# Side-chain swaps in an antibody Fv against UDP-glucose 4-epimerase

The target was UDP-glucose 4-epimerase from Burkholderiaceae, possibly a single domain of it: MAISANAQQGTWSVSVHTEETQEGGFRATIQVKHVSPEGDFERTFQQSQVFAVEREAVLEGLREGMTWISLKTTRTIGV

The starting antibody Fv was: VH: QVQLQQSGAELMKPGASVKISCKATGYTSTNYYIEWVKQRPGHGLEWIGEILLPLGSNHYNEKFKGKATFTADKSSNTAYMQLSSLTSEDSAVYYCARTALEEDLYIDYWGQGTSVTVSS VL: DIKMTQSPSSMYASLGERVTITCKASQDIGGYLNWFQQKPGKSPKTLIYRASNLKDGVPSRFSGSGSGQDYSLTISSLEYEDMGIYYCLQGSKQPLTFGSGTKLEIK

Predicted starting complex, target first:
């Protein structure tokens, strides 16, 4: 059974869609999107980890997408 | 500062598999993509896909699904691409390249390339 | 997939000439457009990122412009070391796609 979840942070959004693997576990595909006057941007990536519980794949997928957005929007001074 | 060092040239037989390594040295972001790119004469540059380190999340160009497989060893800052079931179509120079997540999402460093030749 | 149409495929120019290479995307790519130079036997080298930003260490005679679907790379005064093949790359959406390249030769 596929589950979808969405989250928003400002003009960025995260969408997560799960799939059941052949081994009976679950893996999420995460999409991050940014819509701006300058144009649209998106990236999709698949989790490397397989989860036994579908809800955990979804929650981790949301966390991964939100972390991605945070890192993209954060700048740090390197040393 | 950042360098991407690829494994050496490979001469392979049809049907074999090859694994190309790409080791990052110097200052690197904690999160970055390793992009994999194929270059053949007459075919320009083709994006094979990418792997996001350290998590290992990935995306393959549909054209290369089933052909290429990405893995990584976080402890050694090394990414790998395996090419399976080699044919003459796979003879090319393969590049790894880096895209830092904290930047404007552009390739900022390229490896030196790995030549793969599939003999008949 | 976003198609990148790069023009011209090859060109000859004289030292000191102004050279312009173009890339047109099949859809709006939001300025996520990069330019690379590749010299014979070498790996590509990033020149311009995000359409118009000059990468550190790249000579100031290189510049990029454009938005939406239409982008250009300009060399203000051609030098001998600028010979090679130039590629654009869109990074707006996967799969990332390159232009077909422009071979630049000095006559």
């Amino acid at each position: 059974m596929a589950i979808s979840a969405n989250a928003q942070q400002g003009t960025w959004s995260v969408s997560v869609h799960t799939e059941e693997t052949q081994e009976g576990g679950f893996r999420a595909t995460i999409q991050v999107k940014h819509v701006s006057p300058e144009g649209d941007f998106e990236r999709t990536f698949q989790q490397s980890q397989v989860f036994a519980v579908e809800r955990e794949a979804v929650l981790e997928g949301l966390r991964e997408g939100m972390t991605w957005i945070s890192l993209k929007t954060t700048r740090t001074i390197g040393v | 500062q950042v360098q991407l060092q690829q494994s050496g040239a490979e001469l392979m037989k049809p049907g074999a598999s090859v694994k190309i390594s790409c080791k990052a040295t110097g200052y690197t972001s904690t999160n970055y993509y390793i992009e994999w790119v194929k270059q053949r004469p007459g075919h320009g540059l083709e994006w094979i896909g990418e792997i996001l380190l350290p998590l290992g999340s990935n995306h393959y160009n549909e054209k290369f699904k089933g052909k290429a497989t990405f893995t990584a060893d976080k402890s050694s800052n090394t990414a790998y691409m395996q090419l399976s079931s080699l044919t003459s179509e796979d003879s090319a120079v393969y590049y790894c390249a880096r895209t830092a997540l904290e930047e404007d999402l552009y390739i900022d460093y390229w490896g030196q390339g790995t030549s793969v030749t599939v003999s008949s | 997939d976003i198609k990148m149409t790069q023009s011209p495929s090859s060109m000859y120019a004289s030292l000191g000439e102004r050279v312009t290479i173009t890339c047109k995307a099949s859809q709006d790519i939001g300025g996520y457009l990069n330019w690379f130079q590749q010299k014979p036997g070498k790996s590509p080298k990033t020149l311009i990122y995000r359409a118009s930003n000059l990468k550190d260490g790249v000579p100031s005679r290189f510049s990029g412009s454009g938005s939406g679907q239409d982008y250009s790379l300009t060399i203000s005064s051609l030098e001998y070391e600028d010979m090679g093949i130039y590629y654009c790359l869109q990074g707006s959406k996967q799969p990332l796609t390159f232009g077909s390249g422009t071979k630049l030769e000095i006559k």

The site combined a strand region, including target F41, E42, R43, T44 and Q46, with a helical face carrying E64, W68, L71 and K72. Light-chain CDR-L3 and heavy-chain CDR-H2 hydrogen-bonded to the strand's backbone, while heavy-chain CDR-H1 and CDR-H3 met the helix.

All structures and outcomes were computed by prediction, and none was measured. Numbering is sequential along each chain, with no antibody scheme. Each round was compared with the best design so far, called the reference.

## Round 1: heavy-chain Y27D

Relative to the starting design, heavy-chain Y27D was predicted to bind about the same. Neither tyrosine nor aspartate at this CDR-H1 position kept a steady contact with the target, which may explain why trading a ring for a charge mattered so little. The swap was not kept.

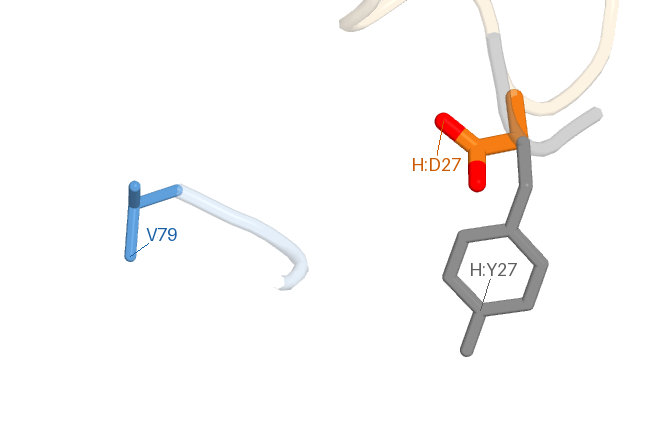
Heavy-chain Y27D near target V79, with the old side chain gray, the new one orange and the target blue. Dashes in these pictures mark polar contacts in a single prediction; the text counts only contacts that most of the models share.

## Round 2: heavy-chain L105K

Heavy-chain L105K was a probable wash for predicted binding. The CDR-H3 leucine had rested against target F41, W68 and K72, whereas lysine found no lasting partner. A new salt bridge from heavy-chain D104 to target K72 may have offset the lost packing. Leucine stayed.

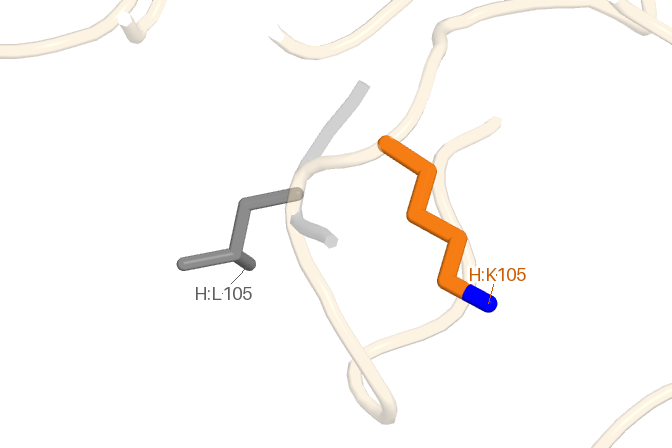
Heavy-chain L105K, with the old binder laid onto the new pose and no target residue close enough to draw.

## Round 3: light-chain G91S

Placed in the reference, light-chain G91S left modelled binding where it was. Both residues hydrogen-bonded to target R43 through the CDR-L3 backbone, an interaction that needs no particular side chain. Glycine was retained.

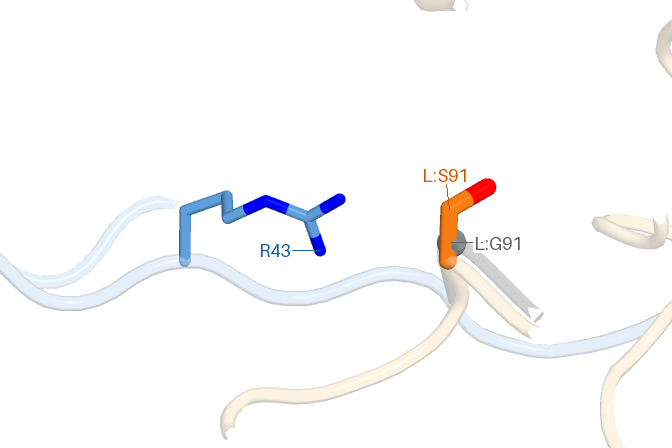
Light-chain G91S beside target R43.

## Round 4: heavy-chain N58F

Compared with the reference, heavy-chain N58F was predicted to bind better. This CDR-H2 position kept its backbone hydrogen bond with target Q46, and phenylalanine added packing against the same residue. A flat ring can cover the methylene groups of a polar side chain, which plausibly outweighed the loss of the hydrogen bond from heavy-chain S57 to target E64. This design became the reference.

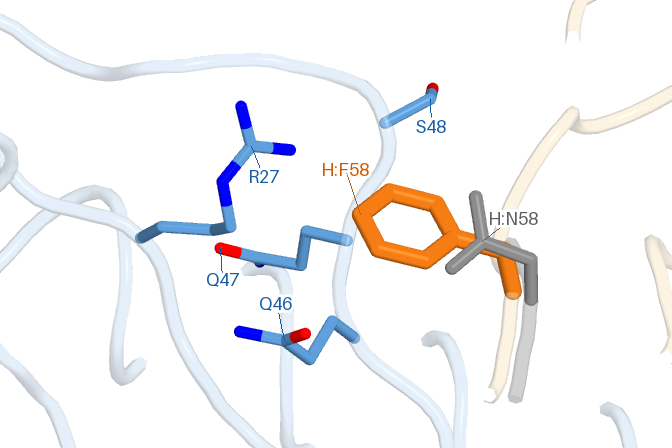
Heavy-chain N58F among target R27, Q46, Q47 and S48.

## Round 5: light-chain Q94N

Light-chain Q94N was a probable improvement in computed binding and was carried forward. Asparagine, shorter by a methylene, preserved the packing on target R43 and the hydrogen bond to the T44 backbone, and also leaned on T44.

Elsewhere, heavy-chain E35 gained a salt bridge with target R43, and the backbone of heavy-chain E103 bonded to target K72. Light-chain G91 and S92 lost their backbone bonds to target R43. The benefit may have come from this wider rearrangement more than from the amide itself.

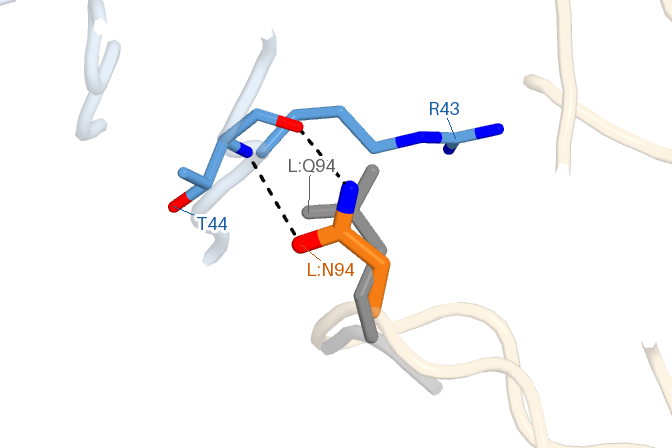
Light-chain Q94N against target R43 and T44.

## Round 6: heavy-chain E102S and light-chain K93R

Together, heavy-chain E102S and light-chain K93R shifted predicted binding favorably, and both entered the reference. Heavy-chain position 102 only grazed the target around L71 and K72, before and after. Light-chain R93 kept lysine's packing on target E42 and added a salt bridge, a pairing that suits arginine's broad guanidinium group.

Target K72 also gained hydrogen bonds with light-chain Y32 and the heavy-chain E103 backbone, while heavy-chain L55 traded its bond to target S48 for packing on E64. The salt bridge is a tempting explanation, but neither swap was tested alone.

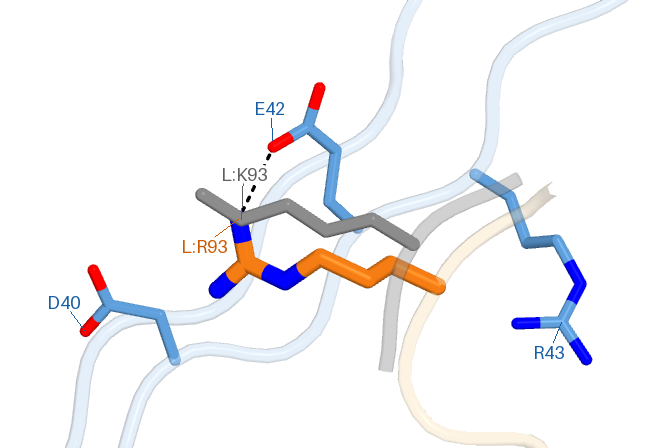
Light-chain K93R with target D40, E42 and R43.

## Round 7: heavy-chain S57K and light-chain D28P

With heavy-chain S57K and light-chain D28P, the design was expected to bind worse than the reference. Lysine kept serine's contact with target F45 and reached E64, without forming a salt bridge. Proline, like the aspartate it replaced in CDR-L1, merely brushed the target near E38 and G39.

Light-chain G30 gained a backbone bond with target E38, but light-chain S92 lost its bond to target D40, and heavy-chain L55 and F58 came away from target E64 and R27, respectively. These losses may explain the decline, though neither swap could be singled out. Both were dropped.

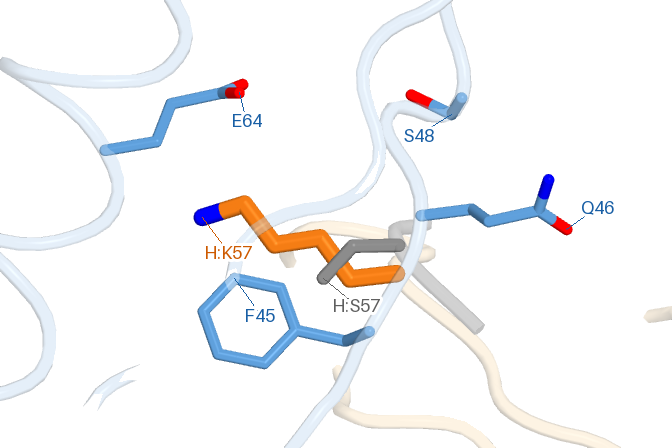
Heavy-chain S57K with target F45, Q46, S48 and E64.

## Round 8: light-chain Y32E

The prediction for light-chain Y32E was a wash. Tyrosine had touched target F41 and K72 and hydrogen-bonded to K72; glutamate kept only the F41 contact. It formed no salt bridge, but light-chain R50 no longer sat close to the like-charged target K72, which perhaps compensated. The reference kept tyrosine.

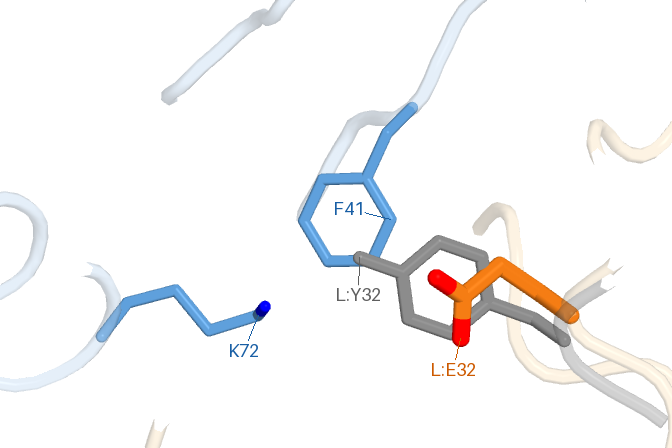
Light-chain Y32E beside target F41 and K72.

## Round 9: heavy-chain L52Y and L55I

Introducing heavy-chain L52Y and L55I shifted modelled binding unfavorably. Position 52 went from skimming target W68 to skimming L71, so the larger ring added no firm contact. Isoleucine at 55 still lay against target E64 and regained the backbone bond to S48, while heavy-chain F58 lost target R27. These small changes did not clearly explain the outcome, and the pair was discarded.

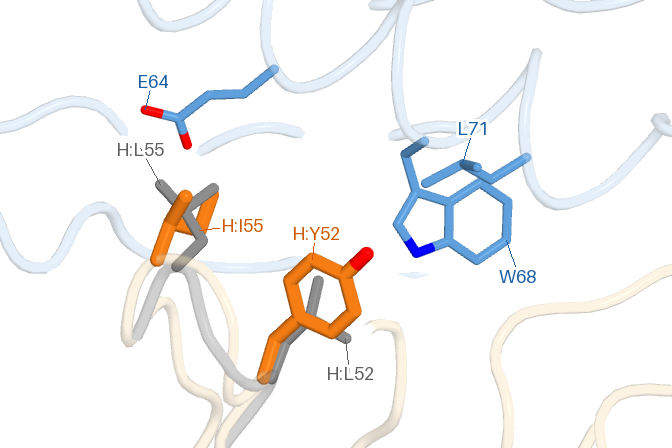
Heavy-chain L52Y and L55I near target E64, W68 and L71.

## Round 10: light-chain N94Q

Against the reference, light-chain N94Q was predicted to bind about the same. Glutamine kept the contact with target R43 and the bond to the T44 backbone, and also packed against T44. Heavy-chain L55 regained its bond to target S48, and heavy-chain F58 lost target R27.

This reversed the swap of round 5 without reversing its gain, suggesting that asparagine's advantage depended on the surrounding residues, which had since changed. Asparagine remained.

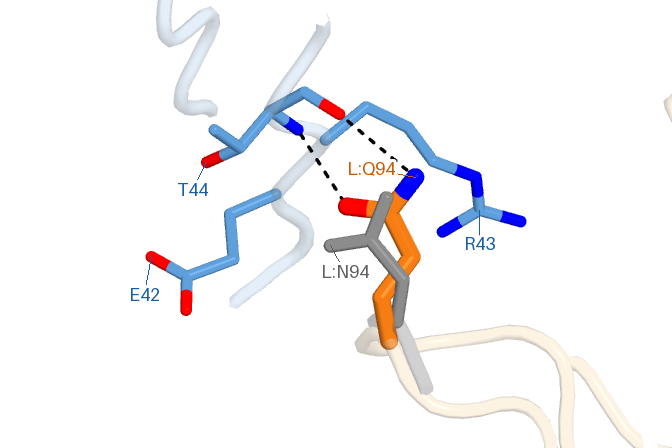
Light-chain N94Q with target E42, R43 and T44.

## Round 11: heavy-chain Y33H and L101E

Heavy-chain Y33H with L101E was a large predicted impairment. Histidine in CDR-H1 preserved tyrosine's hydrogen bond to target W68 and added packing there. In CDR-H3, however, leucine had covered target W68, L71 and K72, and glutamate hardly reached L71 and K72.

Contacts shifted across CDR-H2, and heavy-chain E103 lost a backbone bond to target K72. A carboxylate is costly to bury against a greasy surface, making L101E the likelier cause, although it was not isolated. Neither swap was kept.

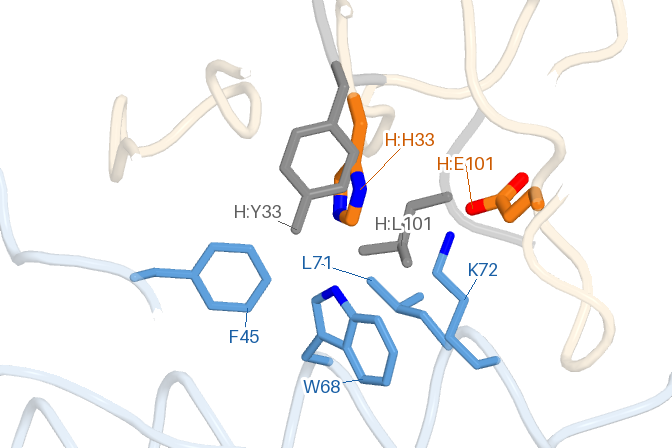
Heavy-chain Y33H and L101E with target F45, W68, L71 and K72.

## Round 12: light-chain S92W

Light-chain S92W left computed binding essentially unchanged. Tryptophan retained the hydrogen bonds to the backbone of target D40 and E42, spread over D40 and F41, and added a backbone bond to R43. Light-chain D28 and R93 gained contacts too, but heavy-chain E50 lost its salt bridge with target R43, possibly cancelling the gains. Serine stayed.

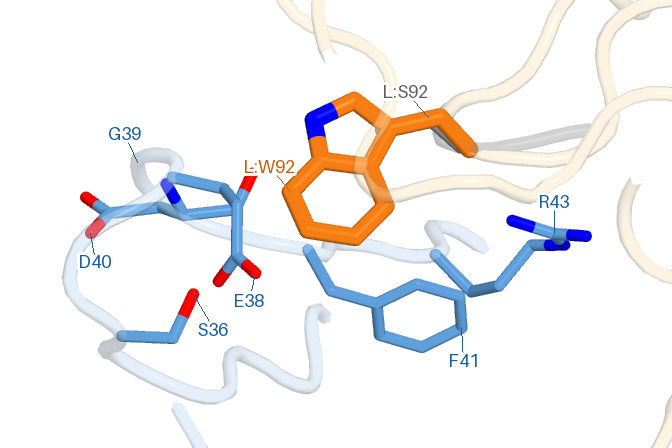
Light-chain S92W among target E38, D40, F41 and R43.

## Round 13: heavy-chain F58Y

Heavy-chain F58Y was expected to bind much as the reference did. Tyrosine kept both the backbone bond and the packing with target Q46 but lost R27, while heavy-chain L55 regained its bond to target S48. Either ring seemed able to cover target Q46, and phenylalanine was retained.

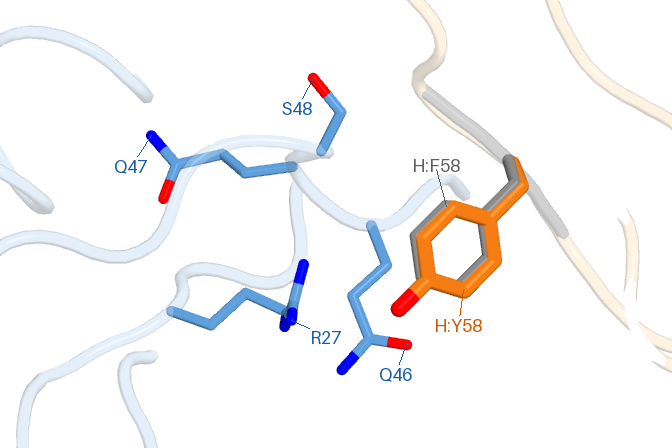
Heavy-chain F58Y among target R27, Q46, Q47 and S48.

## Round 14: heavy-chain L55S

Heavy-chain L55S came out as a predicted wash. Serine gave up leucine's packing on target E64 and made a backbone bond to S48, while heavy-chain S57 hydrogen-bonded to target E64. Polar contacts apparently stood in for the nonpolar one. The reference was unchanged.

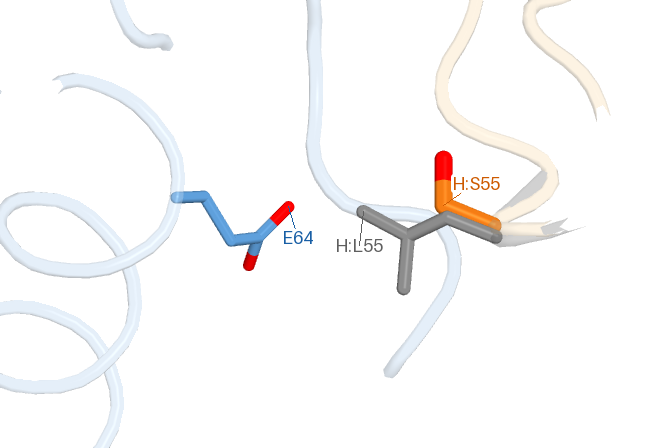
Heavy-chain L55S beside target E64.

## Round 15: heavy-chain L101Y and light-chain R50Q

Placed in the reference, heavy-chain L101Y and light-chain R50Q shifted predicted binding sharply for the worse. Tyrosine lay against target W68 and L71 and hydrogen-bonded to W68, but lacked leucine's contact with K72. Glutamine in CDR-L2 removed a positive charge near target K72 and made no steady contact itself.

Light-chain Y32 also lost its bond to target K72, and CDR-H2 contacts shifted. The ring may have fitted the helix poorly, but its effect could not be separated from that of R50Q. Both were rejected.

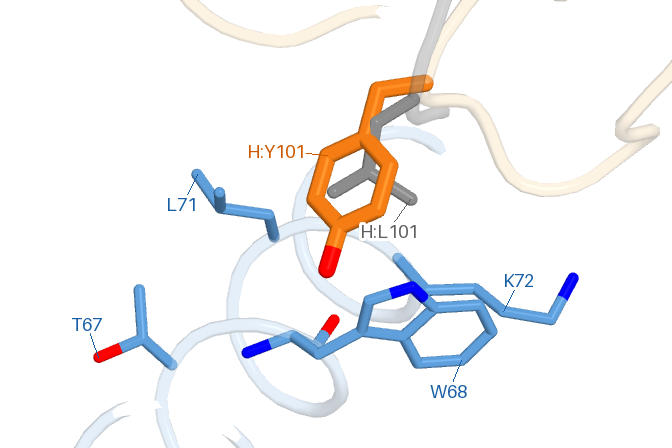
Heavy-chain L101Y against target T67, W68, L71 and K72.

## The final design

The best design overall was the reference established in round 6: VH: QVQLQQSGAELMKPGASVKISCKATGYTSTNYYIEWVKQRPGHGLEWIGEILLPLGSFHYNEKFKGKATFTADKSSNTAYMQLSSLTSEDSAVYYCARTALSEDLYIDYWGQGTSVTVSS VL: DIKMTQSPSSMYASLGERVTITCKASQDIGGYLNWFQQKPGKSPKTLIYRASNLKDGVPSRFSGSGSGQDYSLTISSLEYEDMGIYYCLQGSRNPLTFGSGTKLEIK

It carried heavy-chain N58F and E102S with light-chain K93R and Q94N. It was predicted to bind far better than the start, and its interface was modelled with confidence.

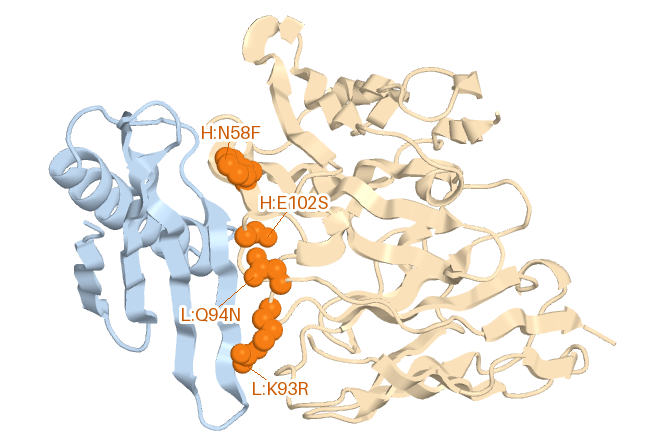
The final complex, with the target pale blue, the binder pale orange and side chains that differ from the start as orange spheres.

## What this target wants from a binder

Along the strand, the predictions favored backbone hydrogen bonds from CDR-L3 and CDR-H2, reinforced by an aromatic ring at heavy-chain 58 over target Q46. Light-chain 94 suited an amide beside target R43 and T44, with either length serving in the final setting. Arginine at light-chain 93, facing target E42, was favored in combination with serine at heavy-chain 102.

On the helix, they favored leucine at heavy-chain 101 against target W68, L71 and K72, alongside heavy-chain Y33 bonding to W68. Both large setbacks replaced that leucine, though each included another swap. Heavy-chain 27, 55 and 105 and light-chain 32, 91 and 92 each tolerated a single swap without benefit, even where it added contacts.

The predictions argued against the paired swaps at heavy-chain 52 and 55, and at heavy-chain 57 and light-chain 28. Above all, they suggested avoiding a negative charge or a bulky ring at heavy-chain 101.